# Redesigning an antibody Fv against a Clostridium butyricum hydrolase

The target was an alpha/beta hydrolase from Clostridium butyricum: MRLEDIKLWEKNVPDADLISTIEDLNNEGLPTLTPYLLKGEKPRTAIIVCPGGSFQFRASIEGEPIAKWLNQIGINAFVLNYRVAPFTPFTSTKDAVRAVRYIRYHALKFNIDPERIGMIGFSAGGYLTAFVGTRFDNGIIEPDSRNAQIMSMF

The starting Fv, numbered sequentially along its heavy (H:) and light (L:) chains: VH: QVQLVESGGGVVQPGRSLRLSCAASGFTFSKSKMHWVRQAPGKGLEWVAVMSKKKDKKDYVDSVKGRFTISRDNSKNTLYLQMNRLRAEDTAVYYCARLQRRIGRPYSDDSERYRDVWGQGTTVTVSS VL: DIQMTQSPSSLSASVGDRVTITCRASQGIKLVLGWYQQKPGKAPKRLIYAASILESGVPSRFSGSGSGTEFTLTISSVQPEDFVTYYCLQQRKRPDTFGGGTKVEIK

Predicted starting complex, target first:
């Protein structure tokens, strides 16, 4: 079931020099998560979907259709609406890392197994998936083994 | 199908008042910032005022501050400009506009909701 | 307030010519600049936003460039319908401000 978009950053959006205030941009340029959550009592695996688009845009056909397919096979999904041009890919990587941390922190709220959070990405979104995977798998950002997460790339 | 239609223009003497209306259709008016822009005969475009979505956050060009009041009625999808103490230099075509401040194109398709929309304008003439 | 100095105020060109129009901002506006076209008796139409991004349906002969304080609209091969007036608009800081306009005339 698709839910209302979640603001990825509450107050201090990093690299936000281009944004005067959130209200002024009609949410354009805000990174968000679009949740696609399944009903039930048992916590489920979640996968973050990162659409491609060469960091210039986010391809719509690589977002919601993928999330709905994941729901059909019993997996919770979030489409990551990461920042693209005029923001640099460096900013996009911050959004991807934040997305994993946000979902893990709120895993109980979403009825998600916090040890079963993965990512799938297409093109530029695949770069983000690989970037996050190297940071979590190697412990660069999350050195505690309890913070290690299951990453899935298809 | 997205449309803005201005009305209420006319010929008035200096010092008098006029109220302009702008009827909106084809989009979610209550979620849009709305602007007035004017153009004096043979002159360039001048931004006049903006009003926020549902709150009374307003801004004006200095030349009209204290004389003009922008307002909206979201239940009627209508934007207003109350113009008091009119002067000859207020003579212009007045446009109602939905101006979208965009910094990128983050979606693969181009959506009508992100486009600027302009009315056809209504003429105000301030003459003795 | 941010002043937008647009130049030239008018220019003459023949069909097929390359046309360049410039706007300079009195303060940095990053990329928060639009380019508008206005035909006589009509409302303005936005051609370009974010300094360089074309609106859907705008011919590819139009392009925009610049950031900060210096911005350029280019028409690579001007067509008969392009002999109209163009404006830049900054929306970085209220009040929003237009450039003075550039009338493109047929030679």
């Amino acid at each position: 079931m698709r839910l209302e978009d979640i603001k990825l950053w509450e107050k201090n959006v990093p690299d936000a020099d281009l944004i005067s205030t959130i209200e002024d941009l009609n949410n354009e340029g805000l990174p968000t998560l679009t949740p696609y959550l399944l009903k039930g009592e048992k916590p489920r695996t979640a996968i973050i979907v990162c659409p491609g688009g060469s960091f210039q845009f986010r391809a719509s056909i690589e977002g919601e259709p993928i999330a709905k397919w994941l729901n059909q096979i019993g997996i919770n999904a979030f489409v990551l609406n990461y920042r693209v041009a005029p923001f640099t890919p460096f900013t996009s990587t911050k959004d991807a890392v934040r997305a994993v941390r946000y979902i893990r922190y709120h895993a109980l709220k979403f009825n998600i197994d916090p040890e079963r959070i993965g990512m799938i990405g297409f093109s530029a979104g695949g770069y983000l998936t690989a970037f996050v995977g190297t940071r979590f798998d190697n412990g660069i950002i999350e050195p505690d083994s309890r913070n290690a997460q299951i990453m899935s790339m298809f | 199908q997205v449309q803005l239609v201005e009305s209420g223009g006319g010929v008035v003497q200096p010092g008098r008042s006029l109220r302009l209306s702008c009827a909106a259709s084809g989009f979610t008016f209550s979620k849009s910032k709305m602007h007035w822009v004017r153009q004096a005969p043979g002159k360039g475009l001048e931004w006049v005022a903006v009003m926020s979505k549902k709150k009374d956050k307003k801004d004006y060009v200095d030349s009209v501050k204290g004389r003009f009041t922008i307002s909206r009625d979201n239940s009627k999808n209508t934007l207003y400009l109350q113009m008091n103490r009119l002067r000859a230099e207020d003579t212009a075509v007045y446009y109602c506009a939905r101006l979208q401040r965009r910094i990128g194109r983050p979606y693969s398709d181009d959506s009508e909701r992100y486009r600027d929309v302009w009315g056809q304008g209504t003429t105000v003439t301030v003459s003795s | 307030d941010i002043q937008m100095t647009q130049s030239p105020s008018s220019l003459s060109a023949s069909v097929g010519d390359r046309v360049t129009i410039t706007c300079r901002a009195s303060q940095g506006i990053k990329l928060v600049l639009g380019w508008y076209q206005q035909k006589p008796g009509k409302a303005p139409k936005r051609l370009i936003y974010a300094a360089s991004i074309l609106e859907s349906g705008v011919p590819s002969r139009f392009s925009g460039s610049g950031s900060g304080t210096e911005f350029t609209l280019t028409i690579s091969s001007v067509q008969p319908e392009d002999f109209v007036t163009y404006y830049c608009l900054q929306q970085r800081k209220r009040p929003d401000t237009f450039g003075g306009g550039t009338k493109v005339e047929i030679k």

All structures and shifts in binding described here came from computation, not experiment.

## Candidate 1: L:K30N/L:R92L

L:K30N/L:R92L was predicted to be deleterious. In the starting design, L:K30 in CDR-L1 rested against target residues D17 and L18 (target residues carry no prefix), while L:R92 in CDR-L3 only grazed D17, L18 and S20. The variant could not be placed reliably on the target, leaving no new contacts to interpret. The starting design remained the baseline.

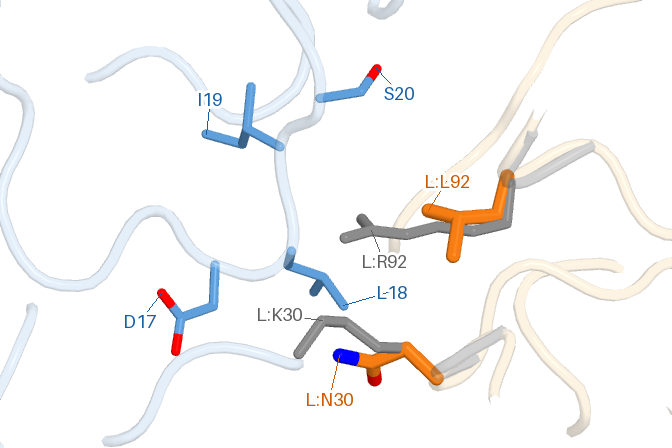
L:K30N/L:R92L overlaid on the earlier pose near D17, L18 and S20, with old side chains gray, new ones orange and target residues blue. The close-ups each come from a single predicted structure, whose polar contacts are dashed; some don't hold up in repeat predictions, and the text doesn't count them.

## Candidate 2: H:P106V/L:K30R

The prediction for H:P106V/L:K30R was also deleterious. H:P106 in CDR-H3 had leaned on E28 and shared a backbone hydrogen bond with R58. Swapping proline for branched valine may have altered the loop, or arginine may have fitted less well beside D17 and L18, but no dependable pose emerged to settle the question.

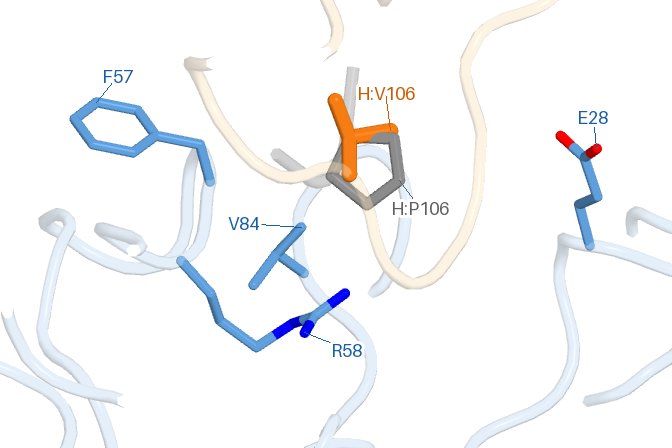
H:P106V with E28, F57, R58 and V84.

## Candidate 3: H:P106Q/L:L31M

H:P106Q/L:L31M was predicted to be beneficial and became the baseline. Glutamine preserved proline's contacts and added another hydrogen bond to R58, while methionine in CDR-L1 covered L18 and P86 as leucine had.

Nearby, H:R105 settled against F57 and H:Y107 against R58. H:K33 gained a hydrogen bond to the D24 backbone, though L:K30 no longer packed against D17. Glutamine's capacity for hydrogen bonding is a plausible source of the gain, but neither substitution was tested alone.

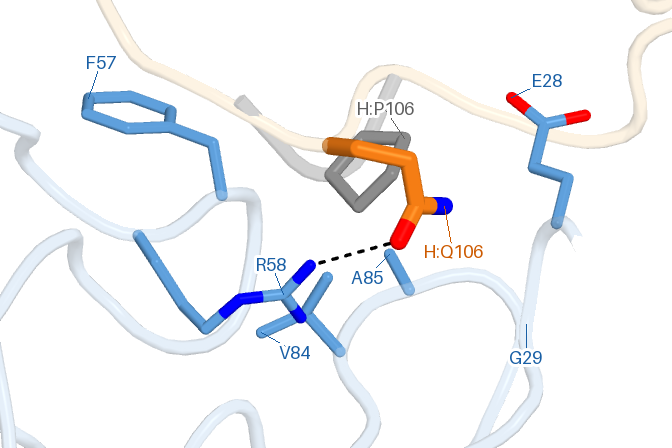
H:P106Q among E28, F57, R58 and V84.

## Candidate 4: H:G104V/H:Q106S

H:G104V/H:Q106S came out as strongly deleterious in the prediction, with no trustworthy pose. H:G104 in CDR-H3 had only brushed E28, A85 and P86, but glycine tolerates tight spaces and backbone angles that valine cannot. Serine may also have been too short to replace glutamine against E28 and R58.

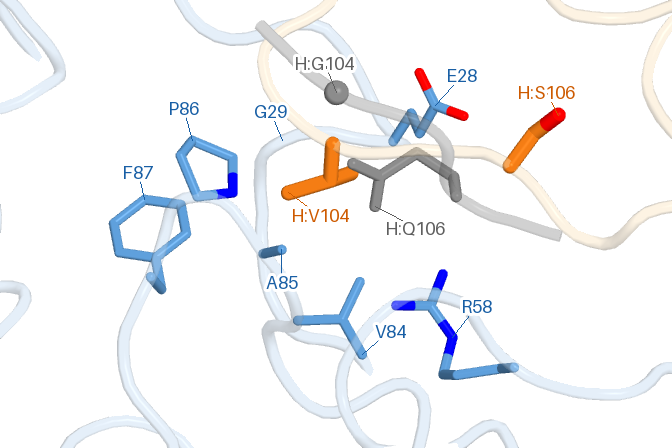
H:G104V/H:Q106S near E28, R58, A85 and P86.

## Candidate 5: H:G104Y/H:D109H

A strongly deleterious effect was predicted for H:G104Y/H:D109H. It put a large ring in glycine's place and replaced a CDR-H3 aspartate that had hydrogen-bonded to S60. The complex again could not be modelled with confidence. Both results suggested little room at H:104, although each involved a second substitution.

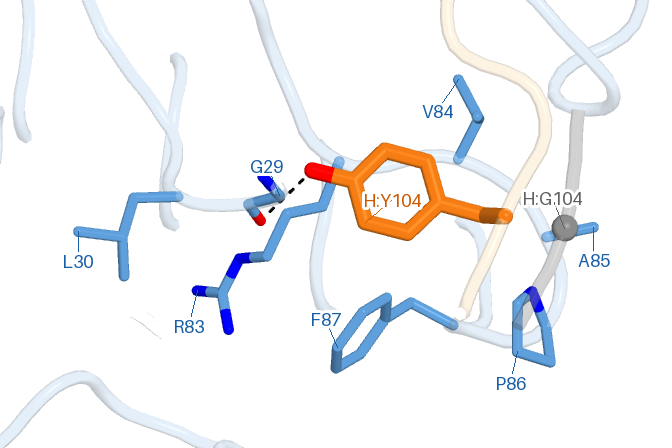
H:G104Y beside G29, A85, P86 and F87.

## Candidate 6: H:D109N/L:R92L

H:D109N/L:R92L was predicted to be neutral, so the baseline stood. Asparagine gave up the hydrogen bond to S60, and H:K33 lost its bond to the D24 backbone. L:L92 merely skimmed S20, where the baseline's arginine had no lasting contact. Neither lost bond appeared essential.

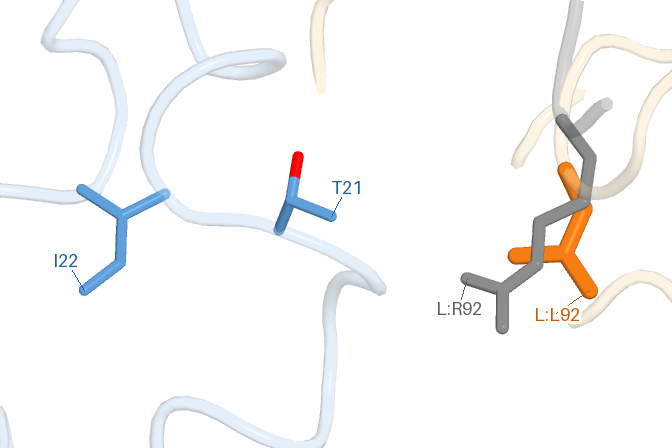
L:R92L near T21 and I22.

## Candidate 7: L:R92L/L:P95K

Predicted to be beneficial, L:R92L/L:P95K was carried forward. This time L:L92 nestled against hydrophobic I22 and formed a backbone-to-backbone hydrogen bond with E23. L:V32 also reached I22, L:K93 met E23, and L:K30 bonded to the L18 backbone. The heavy chain gave up hydrogen bonds to D24 and N26 and some packing on F87.

Neither proline nor lysine at L:95 held a steady contact. Since L:R92L had brought no gain with other partners, removing the proline may have freed CDR-L3 to present the leucine to I22.

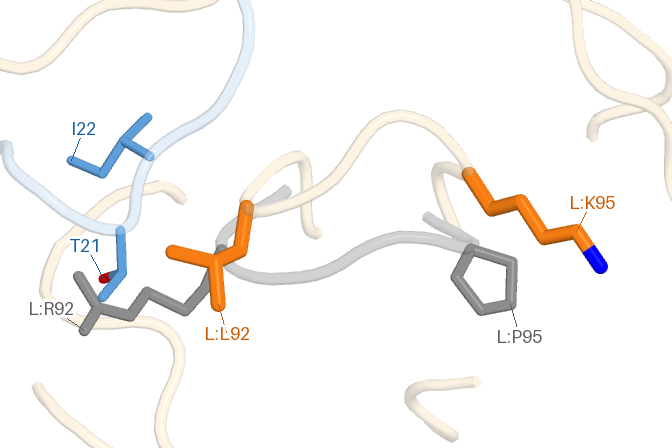
L:R92L/L:P95K with T21 and I22.

## Candidate 8: H:Y107R/H:S108N

H:Y107R/H:S108N was predicted to be severely deleterious. In CDR-H3, H:Y107 had lain against R58 and hydrogen-bonded to N81, while H:S108 touched F57 and bonded to the backbones of R58 and S60. Arginine might have repelled R58, and asparagine might have crowded the serine's site, but the variant had no reliable pose to support either idea.

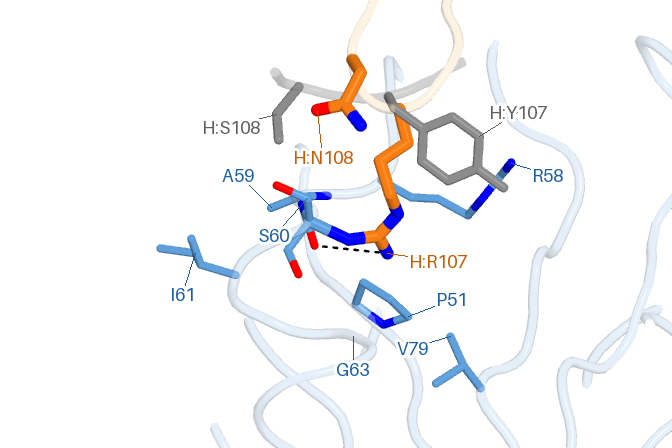
H:Y107R/H:S108N alongside R58, A59 and S60.

## Candidate 9: L:K30Y/L:K93R

For L:K30Y/L:K93R, the predicted effect was strongly deleterious. Tyrosine lay against L18 and T21 but lacked lysine's hydrogen bonds to the D17 and L18 backbones. Arginine at L:93 only grazed T21 and E23, and neighbouring L:L92 lost its hold on I22 and E23. The pair seemed to undo much of the light chain's recent gain.

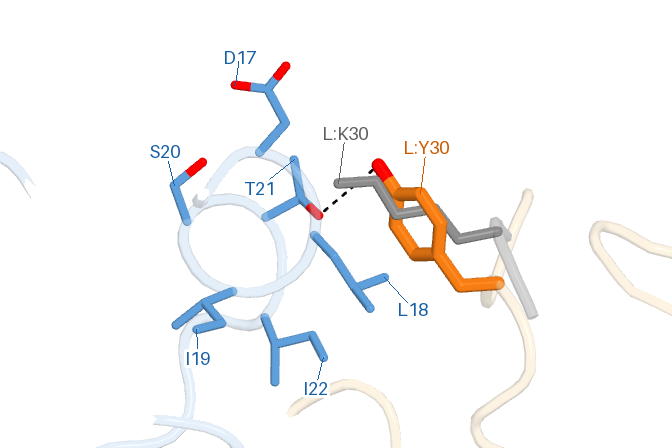
L:K30Y beside D17, L18, T21 and I22.

## Candidate 10: H:Y107N/L:L92K

H:Y107N/L:L92K was likewise predicted to be highly deleterious. Asparagine lost tyrosine's packing on R58 and its bond to N81, while lysine left I22 and E23 for a faint contact with D17. The pose shifted, and a new salt bridge from L:K30 to D17 apparently could not compensate. A charged side chain was probably a poor partner for I22, though losing the aromatic ring may have mattered as much.

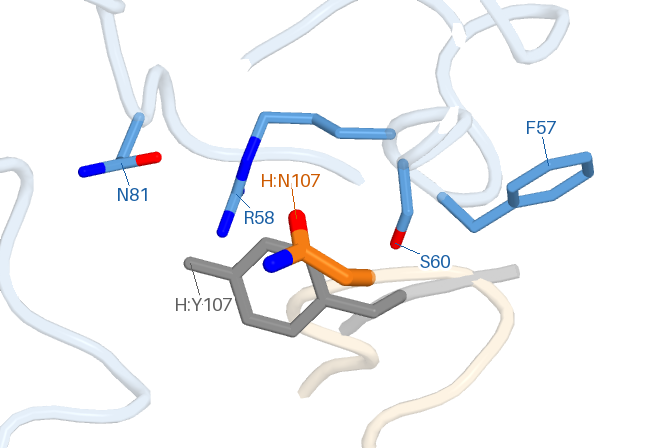
H:Y107N with F57, R58, S60 and N81.

## Candidate 11: H:S111D/L:D96N

H:S111D/L:D96N was predicted to be beneficial and became the new baseline. Neither position, in CDR-H3 and CDR-L3 respectively, touched the target steadily before or after, so their own contacts did not explain the result.

Elsewhere, H:I103 gained I22, and H:Q106 packed against V84 and bonded to its backbone. In exchange, H:Q106 lost some hydrogen bonding to R58, and H:Y107 came away from that residue. Relocating a negative charge may have changed how the loops sat.

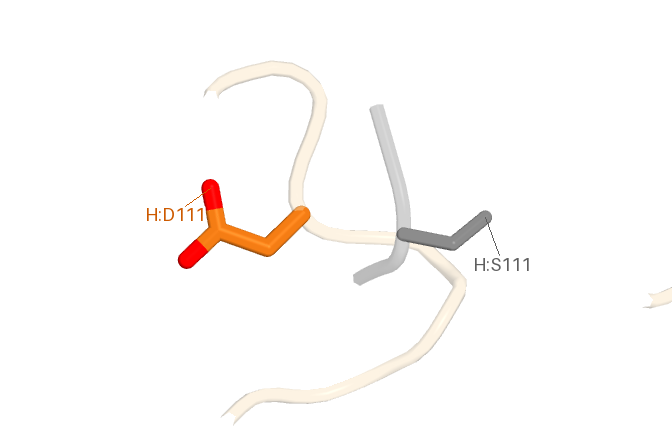
H:S111D with the old binder overlaid on the new pose and no target residue close enough to draw.

## Candidate 12: H:I103L/H:R105E

The prediction for H:I103L/H:R105E was sharply deleterious, and no credible pose was found. In CDR-H3, H:I103 had fitted among I19, I22, E28 and P86, while H:R105 lay on F57. Leucine's different branching may have spoiled the fit, and glutamate is generally a poorer partner than arginine for an aromatic face.

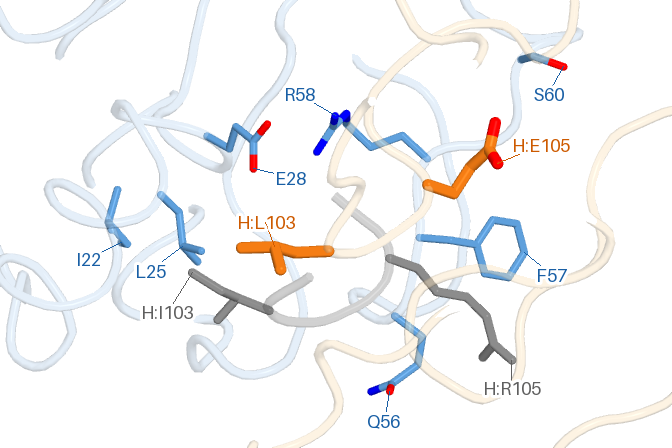
H:I103L/H:R105E near I22, E28 and F57.

## Candidate 13: H:R101L/L:K30Y

H:R101L/L:K30Y was predicted to be strongly deleterious. H:R101 in CDR-H3 had touched I22 and hydrogen-bonded to the E23 and D24 backbones, whereas leucine only rested on L25. Tyrosine at L:30 again met L18 and T21 without bonding to D17. At both sites, packing seemed a poor replacement for a long, flexible hydrogen-bond donor.

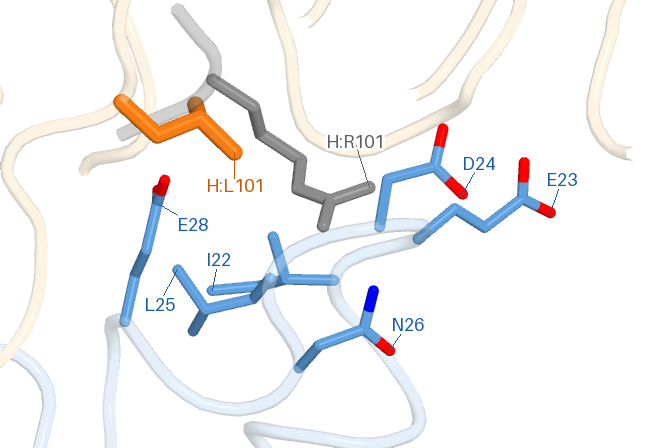
H:R101L among I22, E23, D24 and L25.

## Candidate 14: H:K33R/H:I103V

A neutral result was predicted for H:K33R/H:I103V, and the pair was not kept. In CDR-H1, arginine turned a marginal contact with D24 into a backbone hydrogen bond and salt bridges to D24 and E28. However, L:R94 lost its own salt bridge to D24, suggesting that the two arginines competed. Valine kept E28 and P86 while trading I19 and I22 for L18 and F87.

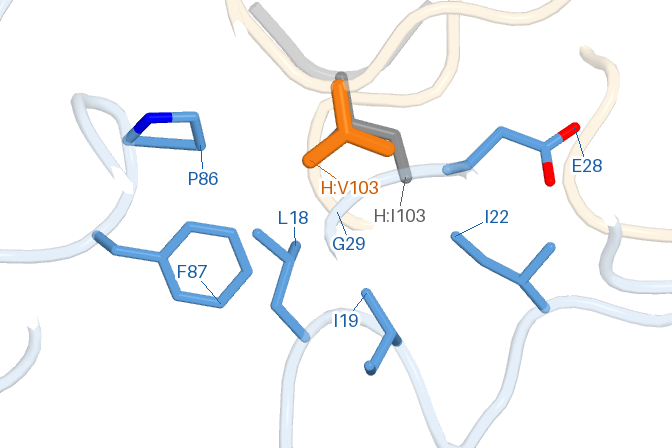
H:I103V surrounded by L18, I19, I22, E28, P86 and F87.

## Candidate 15: H:R105A/H:Q106H

H:R105A/H:Q106H was predicted to be deleterious. Alanine lost the contact with F57, and the pose shifted. Histidine took up F57 and bonded to the Q56 and R58 backbones, but abandoned glutamine's contacts with V84, A85 and F87. That exchange may have left this target loop less well held.

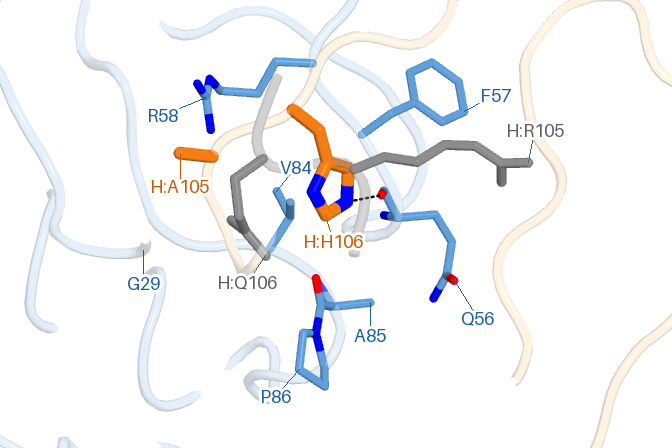
H:R105A/H:Q106H with Q56, F57, R58, V84 and A85.

## Candidate 16: H:R105S/L:L92H

With H:R105S/L:L92H, the prediction was severely deleterious and the pose too uncertain to read. Serine was probably too small to cover F57 as arginine had, and polar histidine may have suited T21 and I22 less well than leucine.

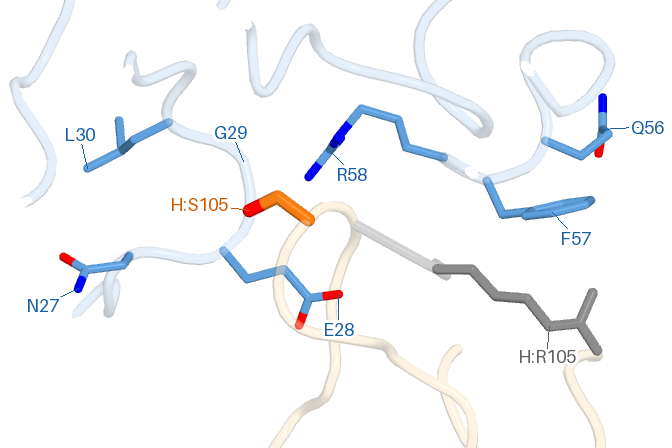
H:R105S overlaid on the earlier pose near E28, F57 and R58.

## Candidate 17: H:Q106Y/L:K30Y

H:Q106Y/L:K30Y was predicted to be strongly deleterious. H:Y106 touched G29 and bonded to the R58 backbone but lost V84, A85 and F87, while L:Y30 again lacked the bond to D17. The pose moved, adding contacts around F57 and R58 but breaking the salt bridge from L:K93 to E23. Neither ring appeared able to reproduce the hydrogen bonds it displaced.

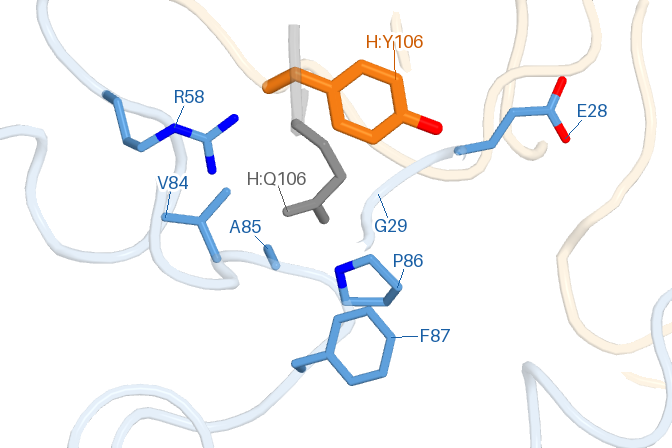
H:Q106Y near G29, R58, V84, A85 and F87.

## The final design

Candidate 11 was the best overall, carrying H:P106Q/H:S111D/L:L31M/L:R92L/L:P95K/L:D96N. It was predicted to be far better than the starting Fv, with moderate confidence in its modelled interface.

Its sequence: VH: QVQLVESGGGVVQPGRSLRLSCAASGFTFSKSKMHWVRQAPGKGLEWVAVMSKKKDKKDYVDSVKGRFTISRDNSKNTLYLQMNRLRAEDTAVYYCARLQRRIGRQYSDDDERYRDVWGQGTTVTVSS VL: DIQMTQSPSSLSASVGDRVTITCRASQGIKMVLGWYQQKPGKAPKRLIYAASILESGVPSRFSGSGSGTEFTLTISSVQPEDFVTYYCLQQLKRKNTFGGGTKVEIK

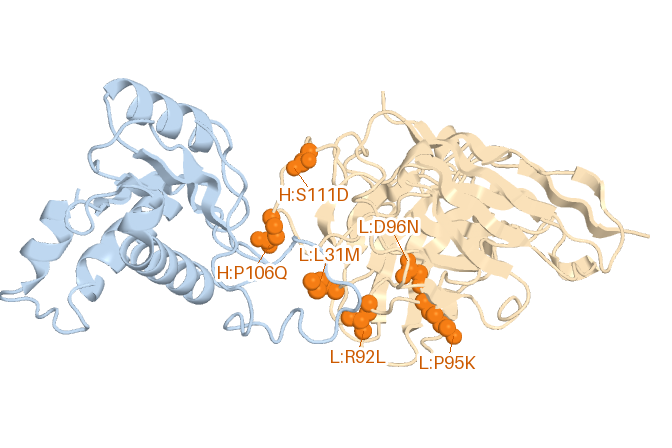
The final complex, with the target pale blue, the binder pale orange and side chains that differ from the start as orange spheres.

## What this target wants

The predictions favored a binder that gripped the target's D17–E28 stretch with both chains while CDR-H3 reached across to F57, R58 and V84–F87. Because substitutions came in pairs, the preferences at single positions remain inferences.

On the heavy chain, they favored arginine at H:101 to bond to the E23 and D24 backbones, and a beta-branched hydrophobe at H:103, either isoleucine or possibly valine. Glycine suited H:104, arginine at H:105 covered F57, and glutamine at H:106 linked R58 with V84 and A85. Tyrosine at H:107, which ended up against N27, was worth keeping.

On the light chain, they favored lysine at L:30 for the D17 backbone, hydrophobic L:V32 and L:L92 around I22, and positively charged L:K93 and L:R94 opposite E23 and D24. Loop positions without steady contacts, namely L:95, L:96 and H:111, also featured in predicted gains.

The predictions argued against bulk at H:104, tyrosine at L:30, aromatic rings at H:106, small or acidic residues at H:105, and lysine or histidine at L:92. Extra salt bridges brought no predicted gain when an existing one was lost alongside them, so each new contact is best weighed against what changes across the rest of the interface.